Engineer: The target is the toxin CcdB from Rhizomicrobium: MKQFDVFTNPDPASAKSHPYLVVLQSDVLDRLNTRIVAPLIPPTSLPFFERLMPVVSVEGASYVIDPTNMGAVHVRMLKNPVASLSGYRERILAAIDLVIVGI

The starting design is a 74-residue minibinder: GLEERLERMEEKAPRSQKAVKQILQEQVAAVKADGKYSEEEKEEYARSAAEFFERVVRNWDAAIGKMRALVEAQ

Predicted complex (target, then binder):
């Protein structure tokens, strides 16, 4: 798996609120057994916080990344990526730079 | 070293938080001025923006706190 790979959320308790996770952890840390991920949240009728929550497309639908709600997931839970968001790298990293440090 | 990294974090945090706060304030004002949203939706949006900002502040404070602990332990 690589940075910016997208996986189905393996936790059934939270999968309805955010159906996907994106790996934000750098590939240079690929020896670790965990990955830092952020949730992809479905759109609502209210506008997203522009520049702070990047809008991305996964499997033909729009989602936003919430970089304030990162977590760690064991690599065994992350199987068969469904997409890659590497094309959004600059936008994702710019949002992270504003809202969090040191990932 | 670690002390130099802490100084950069402490300098950046207020600028980043100010930028985030300004972005959120502008977006809340735009939603409040838009007649297509109900008063309940406007209040929900403003509450969401405030909660997002509080998470940003907490994340920065936690990161700086961890870095300070590392500096003190060296």
């Amino acid at each position: 798996m690589k940075q910016f790979d997208v996986f189905t959320n393996p936790d059934p308790a939270s999968a309805k609120s955010h159906p996907y996770l994106v790996v934000l952890q750098s590939d240079v840390l690929d020896r670790l057994n965990t990955r830092i991920v952020a949730p992809l949240i479905p759109p609502t009728s209210l506008p997203f916080f522009e520049r702070l929550m990047p809008v991305v497309s996964v499997e033909g639908a729009s989602y936003v990344i919430d970089p304030t709600n990162m977590g760690a997931v064991h690599v065994r839970m992350l199987k068969n990526p469904v997409a890659s968001l590497s094309g959004y790298r600059e936008r994702i990293l710019a949002a992270i730079d504003l809202v969090i440090v040191g990932i | 070293g670690l002390e130099e990294r802490l100084e950069r974090m402490e300098e950046k945090a207020p600028r980043s938080q100010k930028a985030v706060k300004q972005i959120l304030q502008e977006q809340v004002a735009a939603v409040k001025a838009d007649g297509k949203y109900s008063e309940e939706e406007k209040e929900e949006y403003a509450r969401s923006a405030a909660e997002f900002f509080e998470r940003v502040v907490r994340n920065w404070d936690a990161a700086i706190g961890k870095m300070r602990a590392l500096v003190e332990a060296q």

Where do they meet?

Analyst: Two binder helices and their connecting loop cover a largely hydrophobic site: target loop residues L46 to M53, D66 and T68, and the end of the chain, D97 to I103. The structures and effects on binding are computed, so they are plausible estimates, not measurements.

Engineer: What does S16E/R55Y do to the binder?

Analyst: S16, in helix 1, rests against target L98, while R55, in helix 2, forms a salt bridge with target D66 and a hydrogen bond with T68. The pair is predicted to weaken binding greatly. No reliable pose emerges; losing the charge pairing may matter, but neither replacement is isolated.

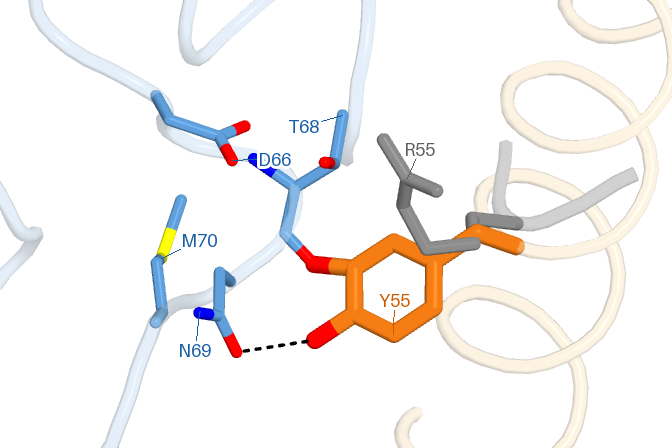
R55Y beside target D66, T68, N69 and M70, with the old side chain gray, the new one orange and target residues blue. The close-ups each come from a single predicted structure, whose polar contacts are dashed; the text follows the consensus of the predictions, so the two can differ.

Engineer: And Y37T/Y45M?

Analyst: Y37, in the binder's loop, and Y45, in helix 2, both cover target L46 and P47, and Y45 also reaches F49. The calculation strongly disfavors this variant and cannot place it confidently. The rings probably offer that target loop a broad surface that the smaller pair lacks.

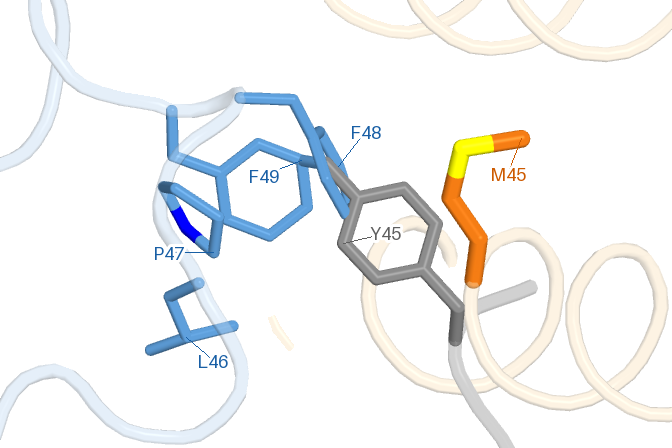
Y45M with target L46, P47, F48 and F49.

Engineer: What about A49Y?

Analyst: Binder A49, in helix 2, sits against target F49. The variant is expected to be a much weaker binder. Its placement is uncertain, but there may simply be no room for a second ring.

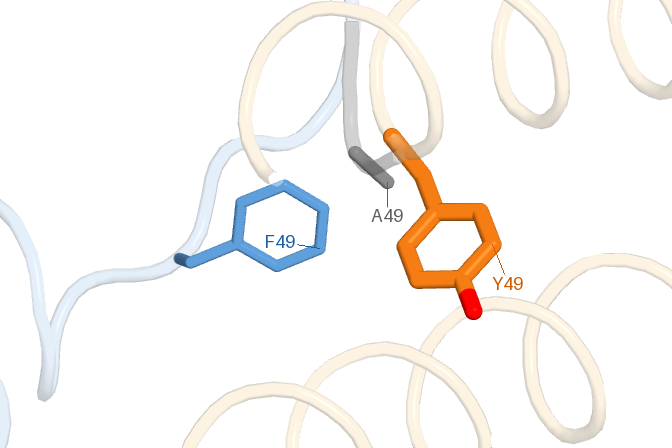
A49Y beside target F49.

Engineer: Suppose it comes as V20I/A49Y?

Analyst: V20, in helix 1, touches target L52 and L98, while A49 meets target F49. This too is heavily disfavored by the calculation, with no dependable pose. A49Y alone does similar damage, so little can be said about isoleucine.

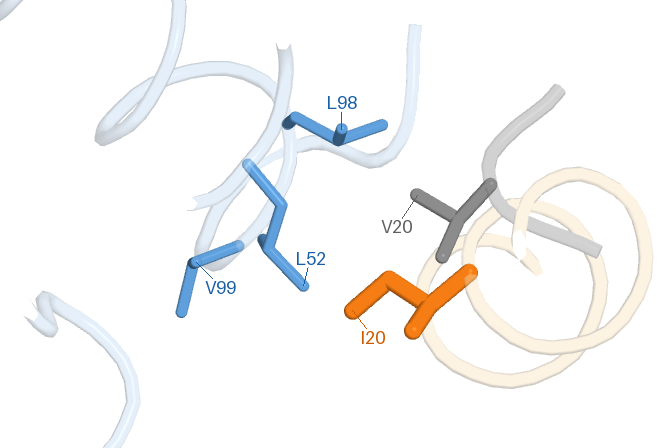
V20I with target L52, L98 and V99.

Engineer: How does A19E fare?

Analyst: A19, in helix 1, only grazes target L98. The replacement is predicted to strengthen binding, and this variant replaces the start as the baseline. E19 lies against L98 and forms a salt bridge with target R51, although binder I23 loses its contact with that arginine. The longer, acidic side chain likely helps by reaching both the leucine and the positive charge.

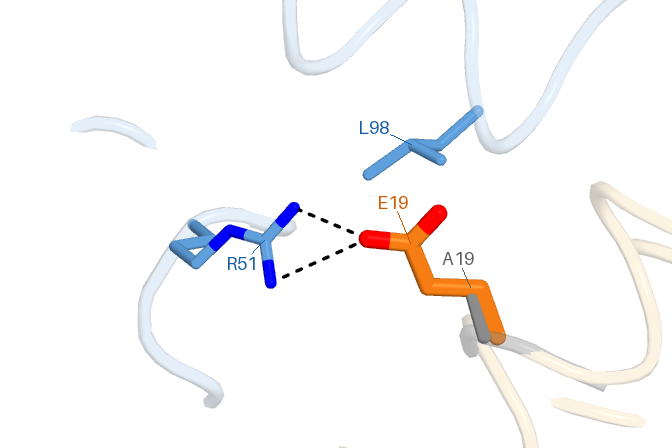
A19E with target R51 and L98.

Engineer: What happens with A49G/W60M?

Analyst: A49 adjoins target F49. W60, also in helix 2, hydrogen-bonds to the backbone of target L98 and leans on I100 and V101. The calculation strongly favors the pair, which joins A19E in the baseline.

G49 scarcely meets target F49, while M60 nestles against target V99, I100 and V101. In helix 1, R5 gains a hydrogen bond to the backbone of target G102, M9 reaches G102, and K12 reaches V101. Binder S16 loses target L98, and binder R55 loses its salt bridge to D66. Flexible methionine may let the target's tail settle closer, or glycine may ease crowding at F49; the credit cannot be divided.

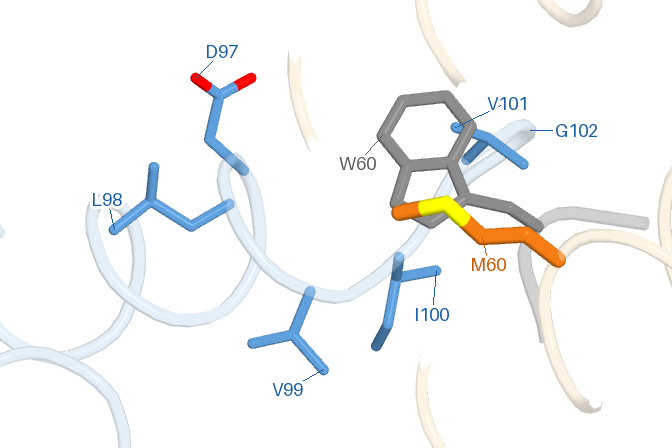
W60M with target residues D97 through G102.

Engineer: From there, what about R5E/Q27A?

Analyst: Both are in helix 1, where R5 bonds to the backbone of target G102 and Q27 lies against target F49. Predicted binding is about the same, so the baseline stays. E5 only brushes G102, and A27 still touches F49, though binder S48 no longer does. Apparently a methyl group suffices at position 27.

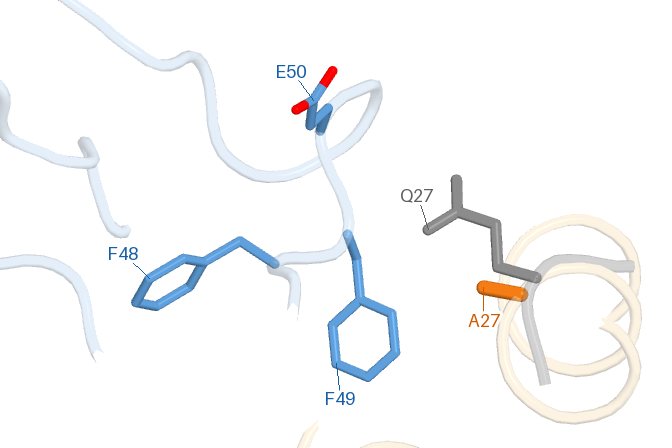
Q27A with target F48, F49 and E50.

Engineer: And V56F?

Analyst: V56, in helix 2, lightly touches target T68 and V99. Phenylalanine is predicted to weaken binding sharply, leaving no trustworthy pose. Light contact need not mean spare room, and the ring may force the surfaces apart.

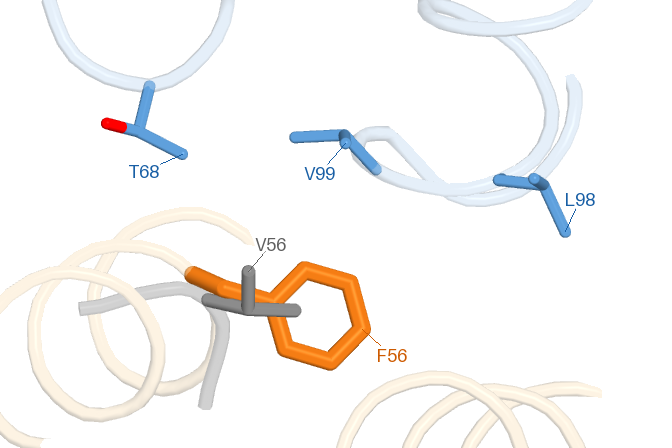
V56F with target T68, L98 and V99.

Engineer: What comes of M60L/I64K?

Analyst: M60 covers target V99, I100 and V101, and I64, a turn further along, skims V101. A far weaker binder is expected, and its position is unresolved. Branched leucine might fit poorly, or lysine might put charge too near the hydrophobic tail.

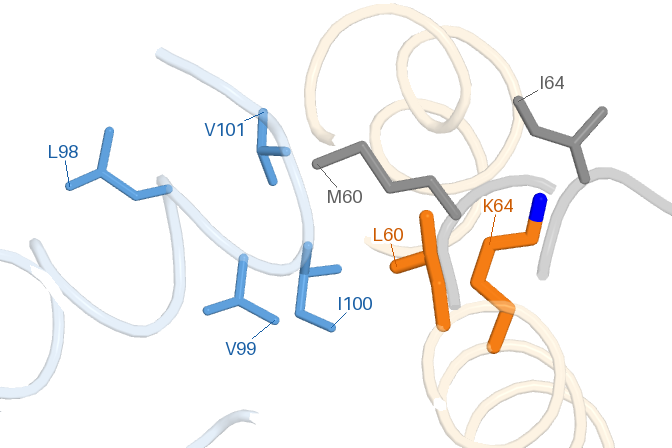
M60L/I64K with target L98, V99, I100 and V101.

Engineer: How about K12L?

Analyst: K12 forms a salt bridge with target D97, hydrogen-bonds to the backbones of D97 and I100, and rests on V101. The replacement is strongly disfavored by the calculation. L12 keeps only a faint contact with V101. Leucine has neither a charge nor a side-chain hydrogen bond donor, which likely explains the loss.

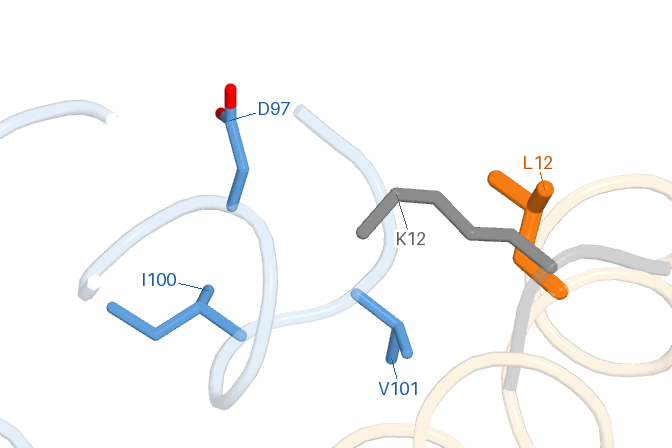
K12L with target D97, I100 and V101.

Engineer: What does I64P do?

Analyst: I64 has just a glancing contact with target V101. Proline is predicted to weaken binding severely, and no convincing complex results. It lacks the backbone NH that a helix needs, so it probably distorts helix 2.

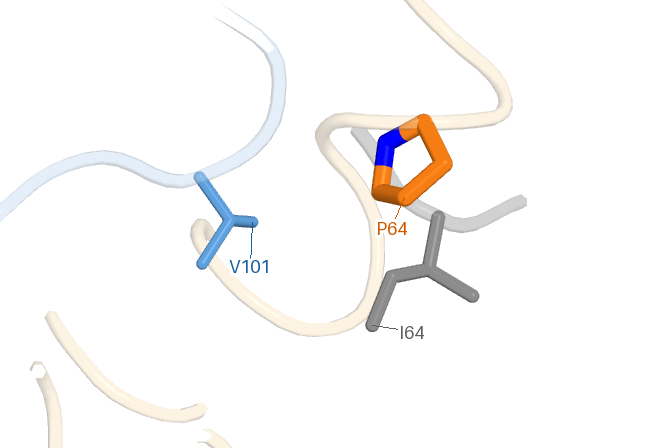
I64P near target V101, with the variant laid onto the earlier design's pose.

Engineer: And F52V/M60D?

Analyst: Binder F52, in helix 2, spans target F49, L52, M53, T68 and V99, while M60 covers target V99 to V101. This variant is expected to be a weaker binder. V52 retains only F49 and M53, and D60 keeps only V101, adding a hydrogen bond to its backbone. Binder A13 and I64 pick up V101 and R55 regains target D66, but R5 loses its bond to target G102. Reduced hydrophobic coverage at either or both positions plausibly outweighs the gains.

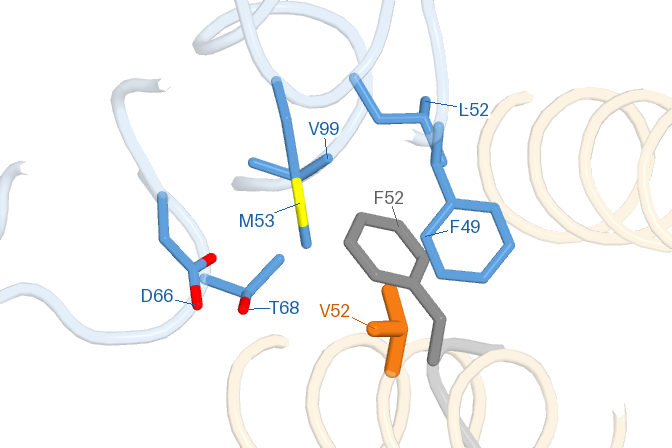
F52V with target F49, L52, M53, D66, T68 and V99.

Engineer: What about Y37I?

Analyst: In the baseline, this loop tyrosine leans on target L46. The calculation shows no clear preference, so Y37 stays. I37 makes no consistent target contact, which suggests that this contact is dispensable and, indirectly, that Y45M may be the costlier half of Y37T/Y45M.

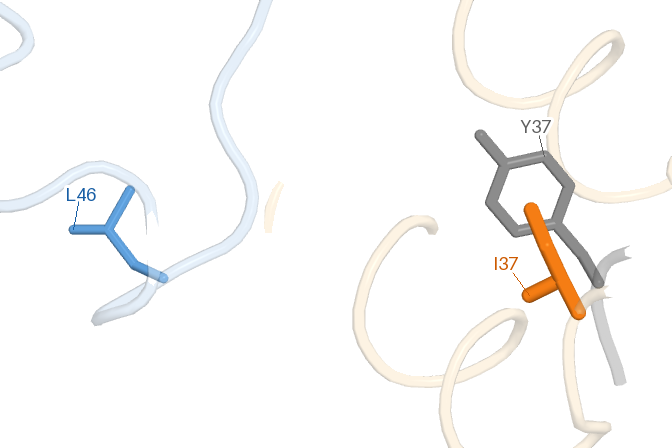
Y37I beside target L46.

Engineer: What does R5E do alone?

Analyst: R5 donates a hydrogen bond to the backbone of target G102. Binding is predicted to stay roughly level, and the baseline is kept. E5 hardly reaches G102, while binder R55 recovers its salt bridge with target D66. Either the hydrogen bond is worth little or the bridge offsets its loss.

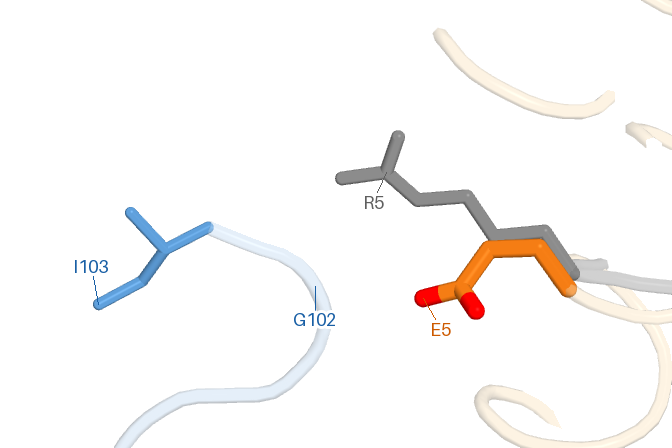
R5E with target G102 and I103.

Engineer: How does A13S/Q27W turn out?

Analyst: In helix 1, A13 grazes target V101 and Q27 meets target F49. The calculation disfavors the pair by a wide margin and finds no reliable arrangement. Tryptophan may be too bulky beside the target loop, though serine could contribute.

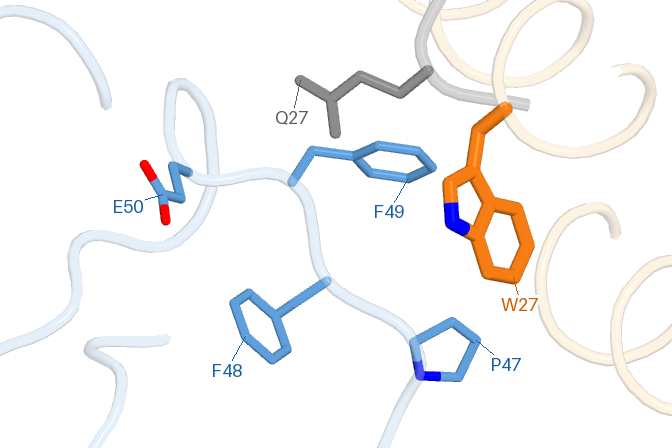
Q27W with target P47, F48, F49 and E50.

Engineer: And M9L/Q27R?

Analyst: M9 lies over target V101 and G102, and Q27 against target F49. The variant is expected to be a much weaker binder. Without a credible pose the cause is unclear: leucine may lack methionine's reach, or arginine may crowd the target loop.

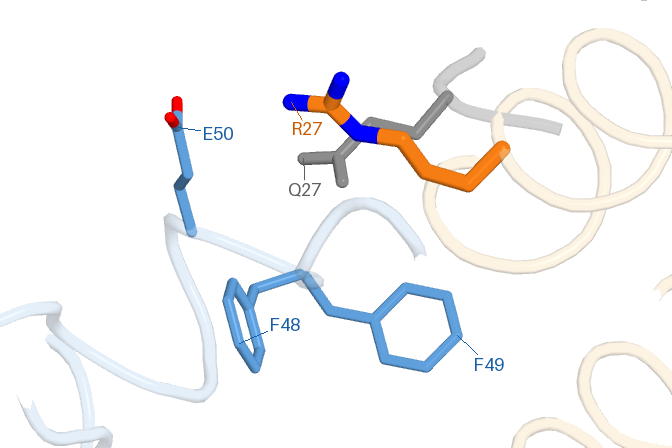
Q27R with target F48, F49 and E50.

Engineer: What about Q27I?

Analyst: Here only the glutamine against target F49 changes. The replacement is predicted to weaken binding greatly, with no settled pose. Since alanine is tolerated alongside R5E, losing the amide seems an unlikely cause. Isoleucine's branching next to the backbone may fit badly.

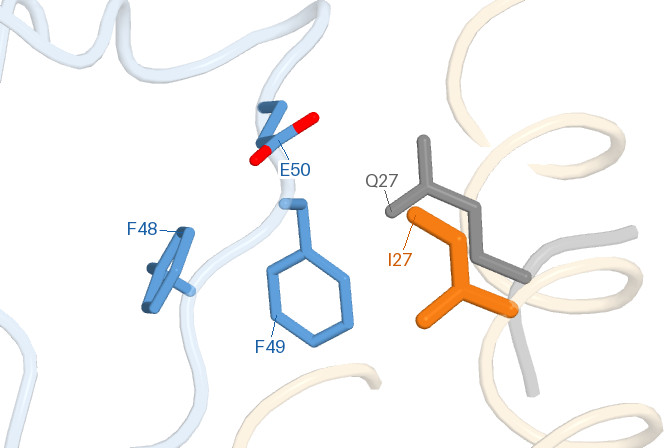
Q27I with target F48, F49 and E50.

Engineer: What happens with E44W/A63K?

Analyst: Both are in helix 2, where E44 has no lasting target contact and A63 just brushes target V101. The pair is strongly disfavored by the calculation. Yet W44 meets target L46, and K63 touches target V101 and G102, hydrogen-bonding to the latter's backbone. Meanwhile binder R5 and M9 lose their contacts with G102, and binder S48 loses target F49. The new contacts may displace better ones, but they do not clearly explain so large a drop.

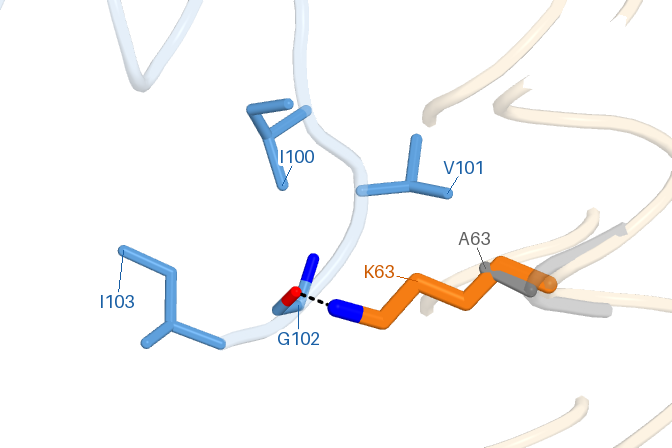
A63K with target I100, V101, G102 and I103.

Engineer: Which design comes out best overall?

Analyst: The A19E/A49G/W60M variant, which has a confidently modelled interface and is expected to be a far stronger binder than the start: GLEERLERMEEKAPRSQKEVKQILQEQVAAVKADGKYSEEEKEEYARSGAEFFERVVRNMDAAIGKMRALVEAQ

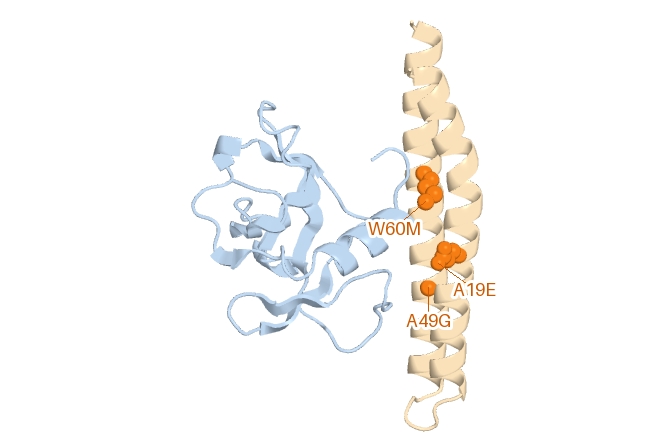
The whole final complex, with the target pale blue, the binder pale orange and the side chains changed by A19E/A49G/W60M as orange spheres.

Engineer: So what does this target want from a binder?

Analyst: The predictions favor a close hydrophobic fit flanked by matching charges. Binder V20, I23, L24, Y45 and F52 cover the patch around target F49, L52 and L98, while flexible M9 and M60 hold the tail around target V101. Lysine at binder position 12 suits target D97 and the nearby backbone, and glutamate at 19 suits target R51. Binder positions 5 and 37 appear more forgiving.

They also favor a tiny side chain at binder position 49, valine over phenylalanine at 56, and glutamine or alanine at 27. They argue against proline in helix 2 and, less certainly because those replacements come in pairs, against removing the rings at 45 and 52 or adding charge near the target's hydrophobic tail at binder positions 60, 63 and 64.